Side-chain substitutions in a minibinder against a flagellar brake protein

The target is a flagellar brake protein from Priestia.

Target sequence: MQRRNFFRVPLTVKAVIESEQEQQDVMEIMTKNISAGRIAGSFHHSLLFNEKDSVVVRLSLPNREGALQHLELKGEVVRITAPTSCKVGQLSIKFMDMEKQTKEMMIRYTLKRQLDLRRKGLL

Starting minibinder: MSAAEIEEDIADLLADAPEELQGIIEDEAEDNGLSGTEDFSVDLRISPSGEISAIAHPSDPENTEFAENVRAYVKGARRLVREGQAQLQ

Here is the predicted structure of the unmutated complex.
């Protein structure tokens, strides 16, 4: 897992997942990790999406100083597992059609966050 | 940040570069339905001044996305190294 997700860094923030086709289909998740190409998180809601659904991911990335950068990213659901009485649901989304400038910013963000977490002993 | 912390971050960025590039190779192979990574390679160079550069070698020259992802990583990592070096001055 870790080697195949080399760029992925732990991140726990709220993200809003919206269907690209049905704007009223909206689900809130708590992220687990993020990279320039993917995001993973958990949810407690009933299942609203299926694999291969086109979605928009809205989230705010905190920097070390706590300032927020708001993002709206297109994606595709790669994996989704419904919650049970004992386990939260899980969702993985691959980002799609990302502009070069946004991809470069996301790479720098995840690298810098990895360095910060390592210094704090949280990796 | 102290100068020692900045120096550690620079060293970590440089030391991590081979594994970061290998991760890009593995993700690209997975996205193309390949079971291995023999169709992709990257030539990594780190100059004595700490400048990261890399050349991507996709097996299929029409696969520009792999080269673009390698370039984006190198650009981002190089910028962070330069920022750290500037703070030390």
């Amino acid at each position: 897992m870790q080697r195949r997700n080399f760029f992925r860094v732990p991140l726990t923030v709220k993200a809003v997942i919206e269907s690209e086709q049905e704007q009223q289909d909206v689900m809130e998740i708590m992220t687990k990790n993020i990279s320039a190409g993917r995001i993973a998180g958990s949810f407690h809601h009933s299942l609203l999406f299926n694999e291969k659904d086109s979605v928009v991911v809205r989230l705010s990335l905190p920097n070390r100083e706590g300032a927020l950068q708001h993002l709206e990213l297109k994606g595709e659901v790669v994996r989704i597992t419904a919650p049970t009485s004992c386990k939260v649901g899980q969702l993985s989304i691959k980002f799609m059609d990302m502009e070069k400038q946004t991809k470069e910013m996301m790479i720098r963000y995840t690298l810098k966050r990895q360095l910060d977490l390592r210094r704090k002993g949280l990796l | 940040m102290s100068a020692a912390e900045i120096e550690e971050d620079i060293a970590d960025l440089l030391a991590d570069a081979p594994e970061e590039l290998q991760g890009i190779i593995e993700d690209e192979a997975e996205d193309n339905g390949l079971s291995g990574t023999e169709d992709f390679s990257v030539d990594l160079r780190i100059s004595p001044s700490g400048e990261i550069s890399a050349i991507a070698h996709p097996s299929d020259p029409e696969n520009t996305e792999f080269a673009e992802n390698v370039r984006a990583y190198v650009k981002g990592a190089r910028r962070l190294v330069r920022e750290g070096q500037a703070q030390l001055q």

All structures and binding outcomes here are computed predictions, and none comes from an experiment.

Round 1 makes Asp9Gly+Glu20Leu+Glu26Gly in the starting minibinder, which serves as the template, and predicted affinity decreases sharply. In the template's first helix, Asp9 rests on target Leu115 and forms a salt bridge with Arg119, Glu20 lies against target Phe6 and Phe7, and Glu26 grazes target Arg3 and Arg4. The variant cannot be placed reliably, so its contacts are unknown, but the glycines remove acidic side chains and may loosen the helix.

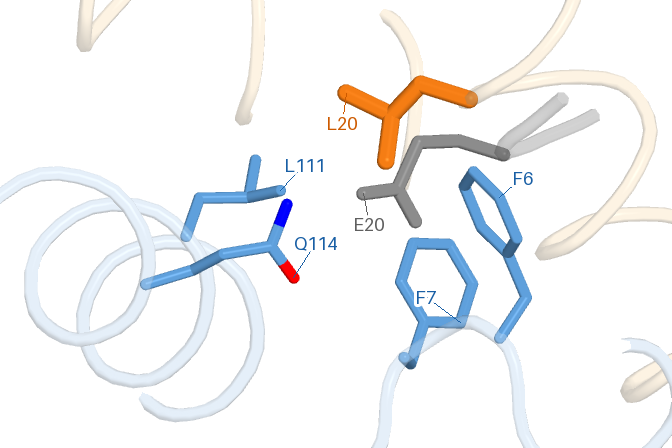
Glu20Leu is overlaid on the template's pose, with the old side chain gray, the new one orange, and target Phe6, Phe7, Leu111 and Gln114 blue. Each close-up shows one of several predicted models, with close polar atoms joined by dashes; the text goes by what most predictions agree on, which may be fewer bonds.

Round 2 tries Glu5Tyr+Glu19Met+Asp27Gln on the same template and ranks far worse. Binder Glu5 originally touches target Arg119, Glu19 meets target Phe6, and Asp27 brushes target Arg4. No dependable pose emerges. Each substitution removes negative charge, which may matter against so many arginines.

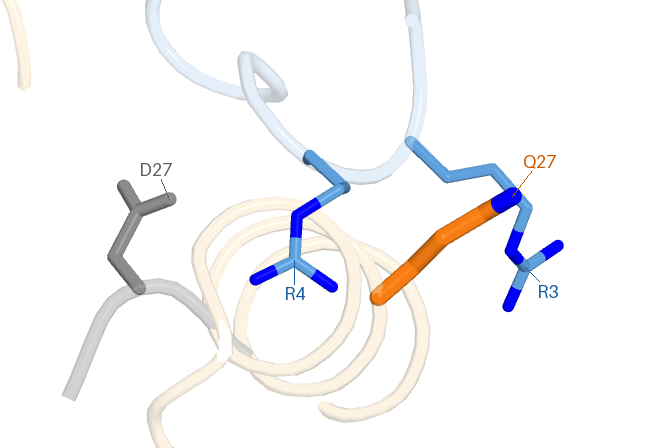
Asp27Gln is superimposed on the template's pose near target Arg3 and Arg4.

With Leu13Met+Gly23Arg+Asn69Gln, round 3 ranks much lower. Binder Leu13 sits against target Leu111 and Leu115, Gly23 has no steady partner, and Asn69, in the second helix, hydrogen bonds to target Lys103. The new arrangement is uncertain; longer side chains could disturb either the leucine packing or the hydrogen bond.

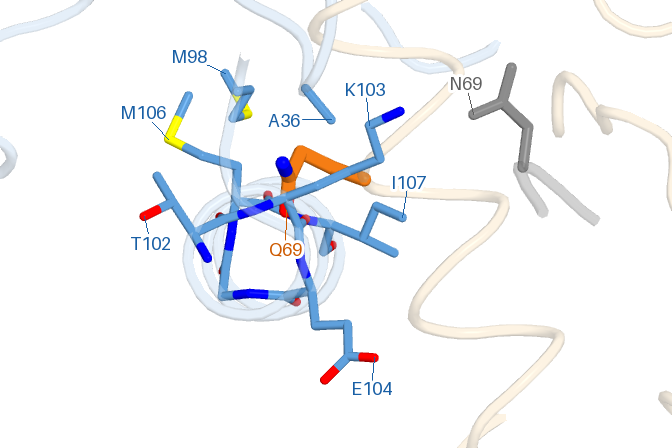
Asn69Gln is laid onto the template's pose beside target Lys103, Glu104 and Ile107.

Round 4 introduces Glu19Ala+Arg79Glu, giving what is expected to be a far weaker binder. Binder Arg79 lies against target Arg108, so reversing its charge looks attractive on paper, while alanine shortens the side chain that meets target Phe6. Without a trustworthy pose, the contacts do not explain the loss.

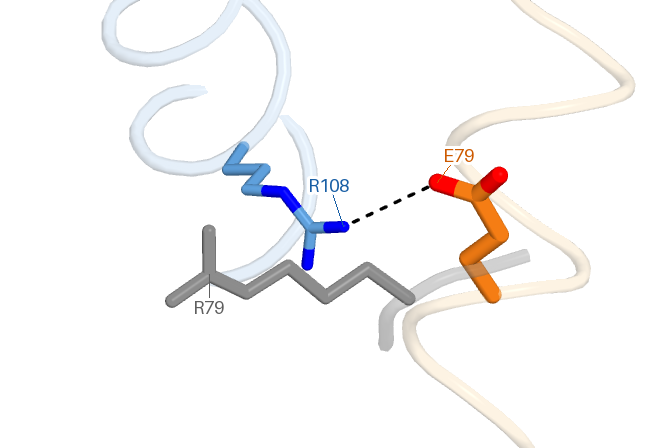
Arg79Glu is shown with target Arg108.

In round 5, Asp16Tyr+Tyr73Val greatly decreases predicted affinity. The template's Asp16 pairs with target Arg118, and its Tyr73 lies on target Phe7 and Leu111. The new contacts are unresolved, but tyrosine cannot supply the charge for a salt bridge, and valine probably lacks the reach of the aromatic ring.

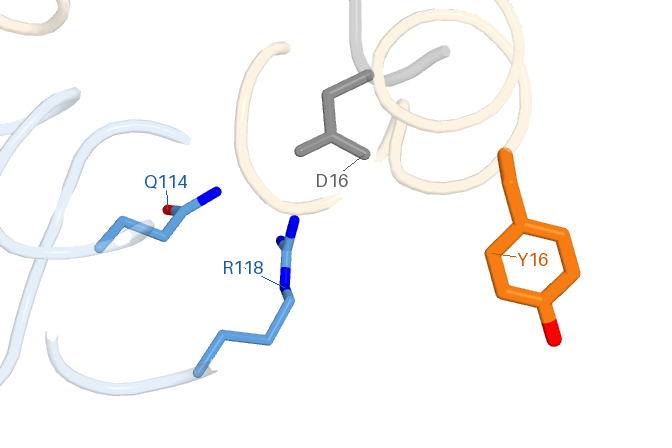
Asp16Tyr is overlaid on the template's pose with target Gln114 and Arg118.

Round 6, Ile24Tyr+Gly76Glu, ranks far worse. Binder Ile24 contacts target Phe7, while Gly76, in the second helix, only skims target Arg108. The variant has no clear placement. Tyrosine may be too bulky for the isoleucine's site, or glutamate may sit poorly near the target's acidic Glu104 and nonpolar Ile107.

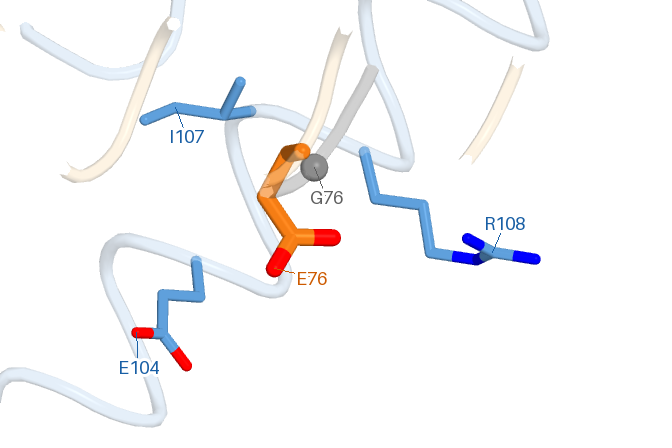
Gly76Glu appears among target Glu104, Ile107 and Arg108.

Round 7 combines Glu19Met+Glu68Phe+Lys75Tyr, and the design ranks much lower. In the template, Glu19 touches target Phe6, Glu68 hardly reaches target Lys100, and Lys75 lies along target Glu104 in a salt bridge. Losing that pairing is a plausible cost, though no reliable pose confirms it.

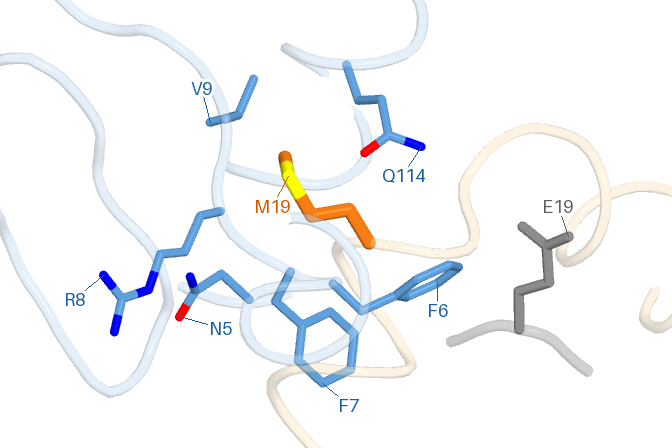
Glu19Met is placed on the template's pose near target Asn5, Phe6, Phe7 and Gln114.

Asp27Gln+Ala72Val, in round 8, is expected to be a much weaker binder. Binder Asp27 has only a glancing contact with target Arg4, and Ala72 fits against target Lys103. The variant's position is uncertain. Branched valine may crowd a spot suited to alanine, but the lost charge at position 27 could also be responsible.

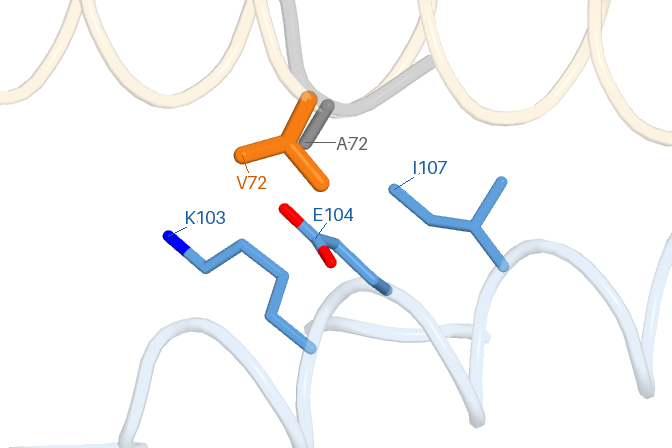
Ala72Val is superimposed on the template's pose beside target Lys103, Glu104 and Ile107.

Round 9 makes Asp9Glu+Glu20Asn, with a large decrease in predicted affinity. The first substitution lengthens the acid facing target Leu115 and Arg119, and the second shortens and neutralizes the side chain on target Phe6 and Phe7. Both are chemically mild, and with no credible pose the contacts leave the result unexplained.

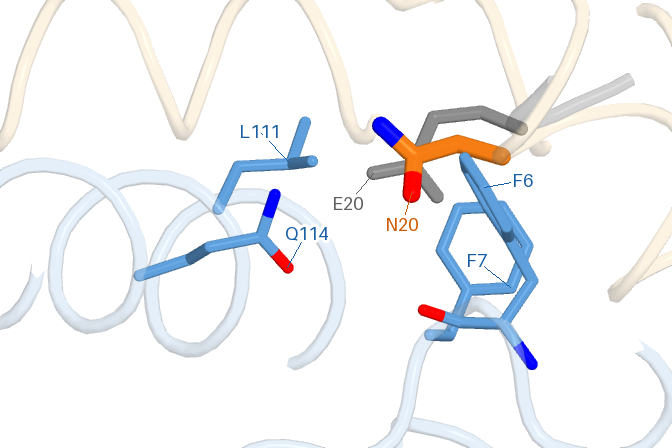
Glu20Asn is laid onto the template's pose with target Phe6, Phe7, Leu111 and Gln114.

In round 10, Glu30Asp+Lys75Asn ranks far lower than the template, still the starting sequence. Binder Glu30 forms a salt bridge with target Arg38, as Lys75 does with target Glu104. The replacements cannot be located with confidence, but aspartate may fall short of its partner, and asparagine gives up both length and charge.

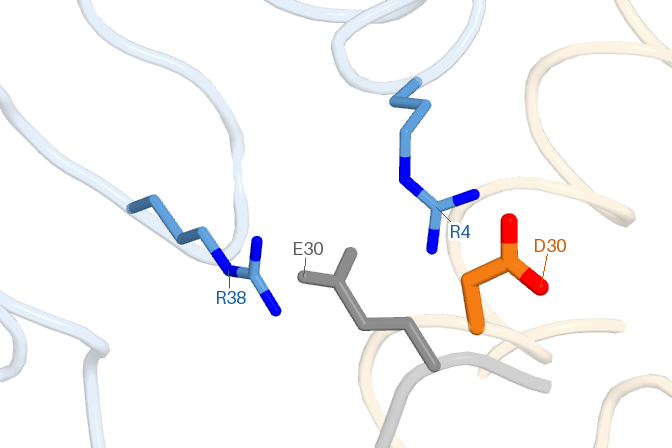
Glu30Asp is overlaid on the template's pose near target Arg4 and Arg38.

Round 11 tries Glu19Lys+Gly76Val, and predicted affinity increases greatly. Where Gly76 scarcely reached target Arg108, Val76 nestles against target Glu104, Ile107 and Arg108. Nearby, binder Glu83 gains a salt bridge with Arg108, and binder Arg79 loses its like-charge contact with that residue. In the first helix, Lys19 has no steady partner, and neither it nor Glu20 keeps the contact with target Phe6.

A reasonable inference is that valine fills a gap with a compact nonpolar group, which glutamate could not offer in round 6. The substitutions arrive together, however, so neither can take sole credit. Both are carried forward in the new template.

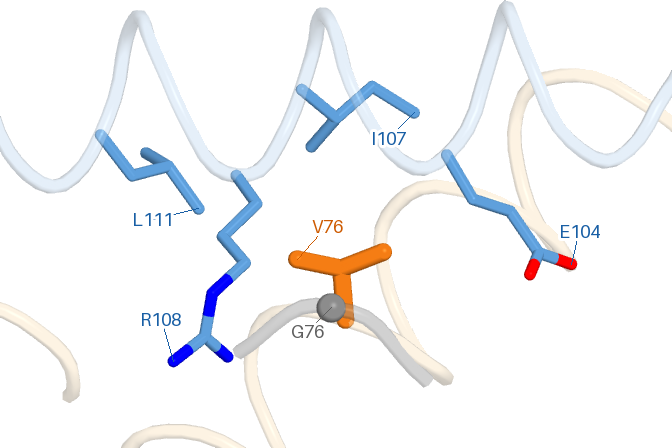
Gly76Val is shown with target Glu104, Ile107, Arg108 and Leu111.

Round 12 adds Asp9Leu+Lys75His+Glu83Asp to this template and ranks far worse. Binder Asp9, Lys75 and Glu83 pair with target Arg119, Glu104 and Arg108, respectively. No firm pose is found, but all these salt bridges are at risk, since leucine is uncharged, histidine is mostly neutral and aspartate is shorter than glutamate.

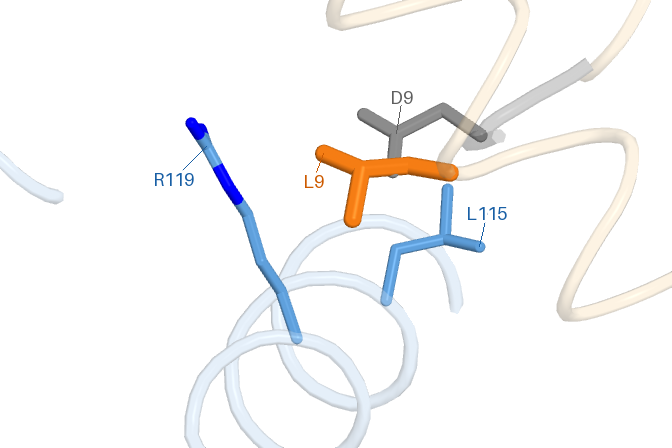
Asp9Leu appears beside target Leu115 and Arg119.

With Asp9Pro+Glu26Gln+Glu30Lys in round 13, predicted affinity decreases steeply. Binder Asp9 and Glu30 pair with target Arg119 and Arg38, while Glu26 just brushes target Arg3. The resulting geometry is unclear. Proline may distort the first helix, and lysine would bring positive charge toward an arginine.

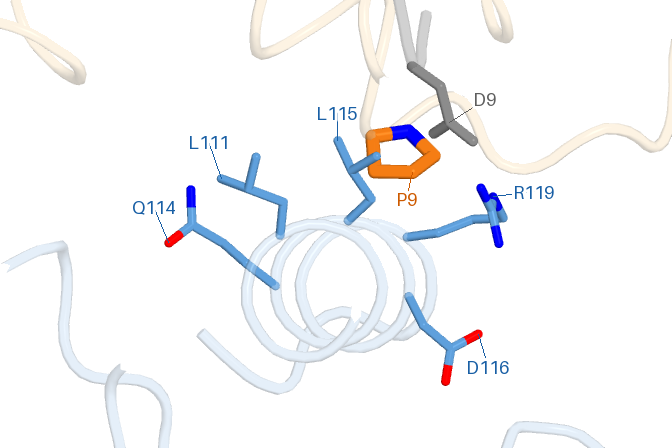
Asp9Pro is placed on the template's pose near target Leu115, Asp116 and Arg119.

Round 14, Asp16Gly+Glu30Ser+Val76Met, ranks much lower. The template's Asp16 hydrogen bonds to target Gln114 and pairs with Arg118, Glu30 pairs with target Arg38, and Val76 sits against target Glu104, Ile107 and Arg108. The variant lacks a dependable pose. Methionine may be too long for the valine's site, although the missing acids could account for the drop by themselves.

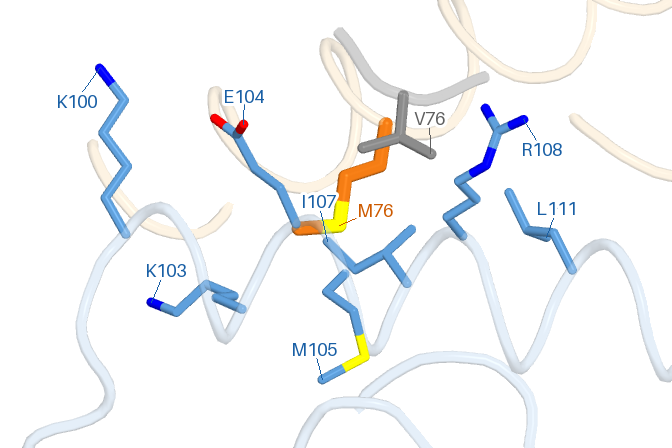
Val76Met is superimposed on the template's pose among target Glu104, Ile107, Arg108 and Leu111.

Round 15 introduces Glu30His+Asp31Leu+Ala72Leu, and the result is expected to be a far weaker binder. Binder Glu30 and Asp31 both pair with target Arg38, Asp31 also reaches target Lys94, and Ala72 rests on target Lys103. The new contacts are undetermined, but this basic patch loses acidic partners, and Leu72 may cause the crowding suspected for valine.

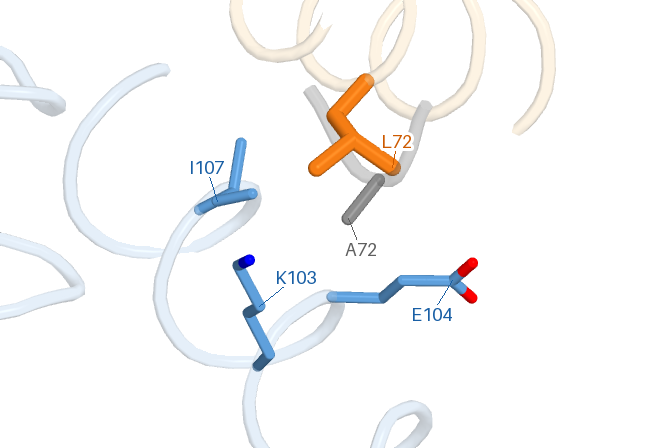
Ala72Leu is shown with target Lys103, Glu104 and Ile107.

In round 16, Asp27Leu+Asp31Glu ranks far worse. In the current template, Asp27 touches target Asn5 and hydrogen bonds to its backbone, which a leucine side chain cannot do. Glu31 retains the charge that pairs with target Arg38 and Lys94, but extends it farther. With the placement uncertain, either change could be the cause.

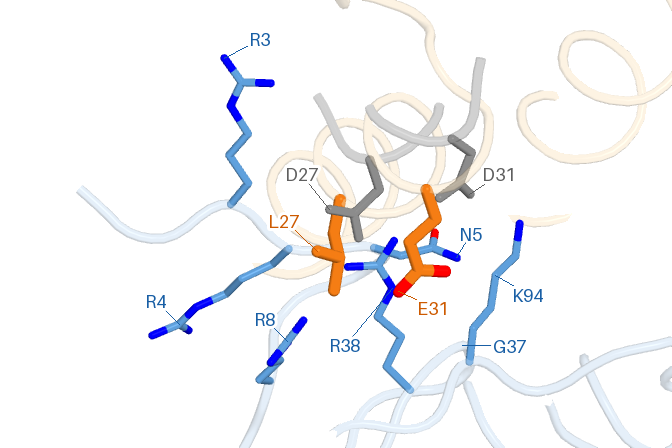
Asp27Leu+Asp31Glu is overlaid on the template's pose near target Asn5, Arg8, Arg38 and Lys94.

Round 17 makes Glu20Asn+Asn63Tyr+Leu80Met, and the design ranks higher. Binder Glu20 touched target Phe7 and hydrogen bonded to its backbone; Asn20 lies against both Phe6 and Phe7 and hydrogen bonds to target Gln114. Met80 keeps the leucine's contacts with target Arg108, Leu111 and Lys112, and loop position 63 has no steady target contact before or after. Elsewhere, target Arg119 gains a backbone hydrogen bond with binder Glu5 and a salt bridge with Glu8, while losing binder Met1. Binder Asp16 gives up its bond to Gln114, and Lys19 approaches the like-charged target Arg118.

A neutral amide may suit the phenylalanines, or flexible methionine may fit its neighbors better. Yet Glu20Asn was also part of the large loss in round 9, so any benefit from it may depend on the surrounding sequence. All three substitutions enter the template.

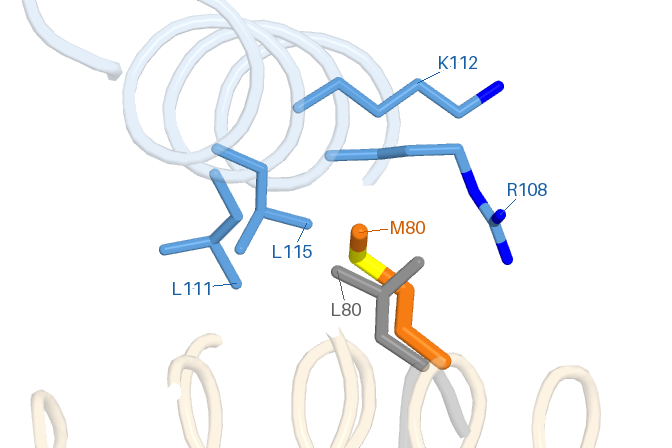
Leu80Met appears among target Arg108, Leu111, Lys112 and Leu115.

Round 18 tries Lys19Arg+Met80Leu+Glu83Leu, and predicted affinity decreases. Binder Arg19, like the template's lysine, touches target Phe6 and sits near Arg118. Leu80 keeps target Leu111 and Lys112 but loses Arg108, and Leu83 has no steady contact where glutamate paired with that same arginine. Binder Tyr73 gains contact with target Phe7, while Asp27 loses a salt bridge with target Arg38. Reduced engagement of Arg108 is a likely explanation, though no substitution is tested alone.

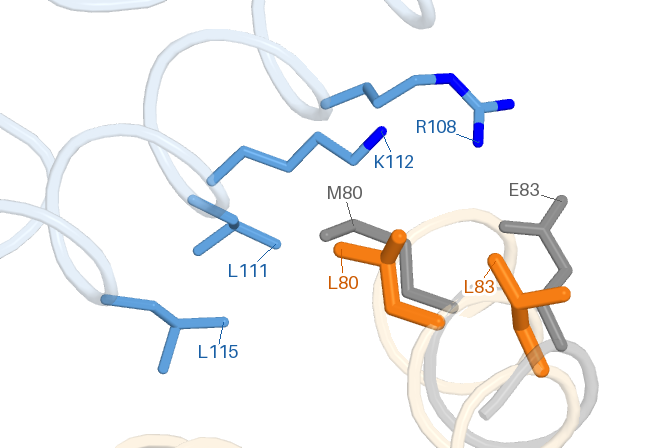
Met80Leu+Glu83Leu is shown with target Arg108, Leu111, Lys112 and Leu115.

The best design overall is the template from round 17. It carries Glu19Lys+Glu20Asn+Asn63Tyr+Gly76Val+Leu80Met, ranks far better than the start and has a confidently predicted interface.

Final minibinder: MSAAEIEEDIADLLADAPKNLQGIIEDEAEDNGLSGTEDFSVDLRISPSGEISAIAHPSDPEYTEFAENVRAYVKVARRMVREGQAQLQ

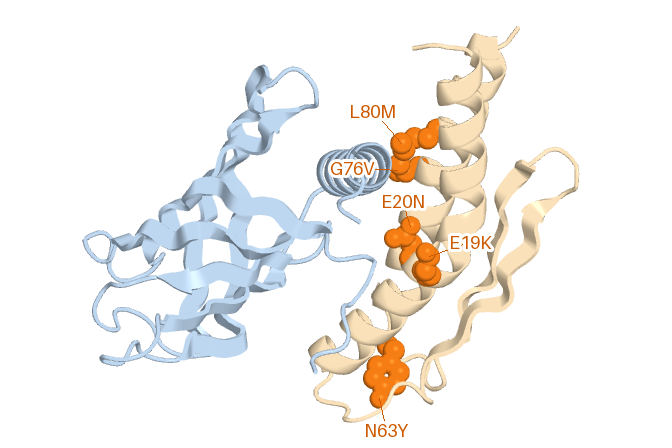
The whole final complex shows the target in pale blue and the binder in pale orange, with side chains that differ from the start as orange spheres.

The predictions favor a binder that meets this target's basic residues with acids. Along the first helix, Glu8 and Asp9 pair with target Arg119, and Asp12 and Asp16 with target Arg118, while Asp27, Glu30 and Asp31 face the target patch of Arg8, Arg38, Arg79 and Lys94. On the second helix, Glu83 pairs with target Arg108, and Lys75 supplies the positive charge for target Glu104.

Between these charges, the predictions favor closely fitted nonpolar side chains: binder Leu13, Tyr73 and Met80 around target Leu111, Ile24 on target Phe7, a small Ala72 against target Lys103, and a compact Val76 beside target Ile107. Neutral amides at binder positions 20 and 69 provide hydrogen bonds to target Gln114 and Lys103.

The lower-ranking variants suggest avoiding the removal or resizing of salt-bridging side chains, extra bulk at position 72, a charged or long residue at 76, and new glycines or prolines in the first helix. Because every round changes several residues, these are preferences inferred from combinations, and their individual effects on predicted affinity remain uncertain.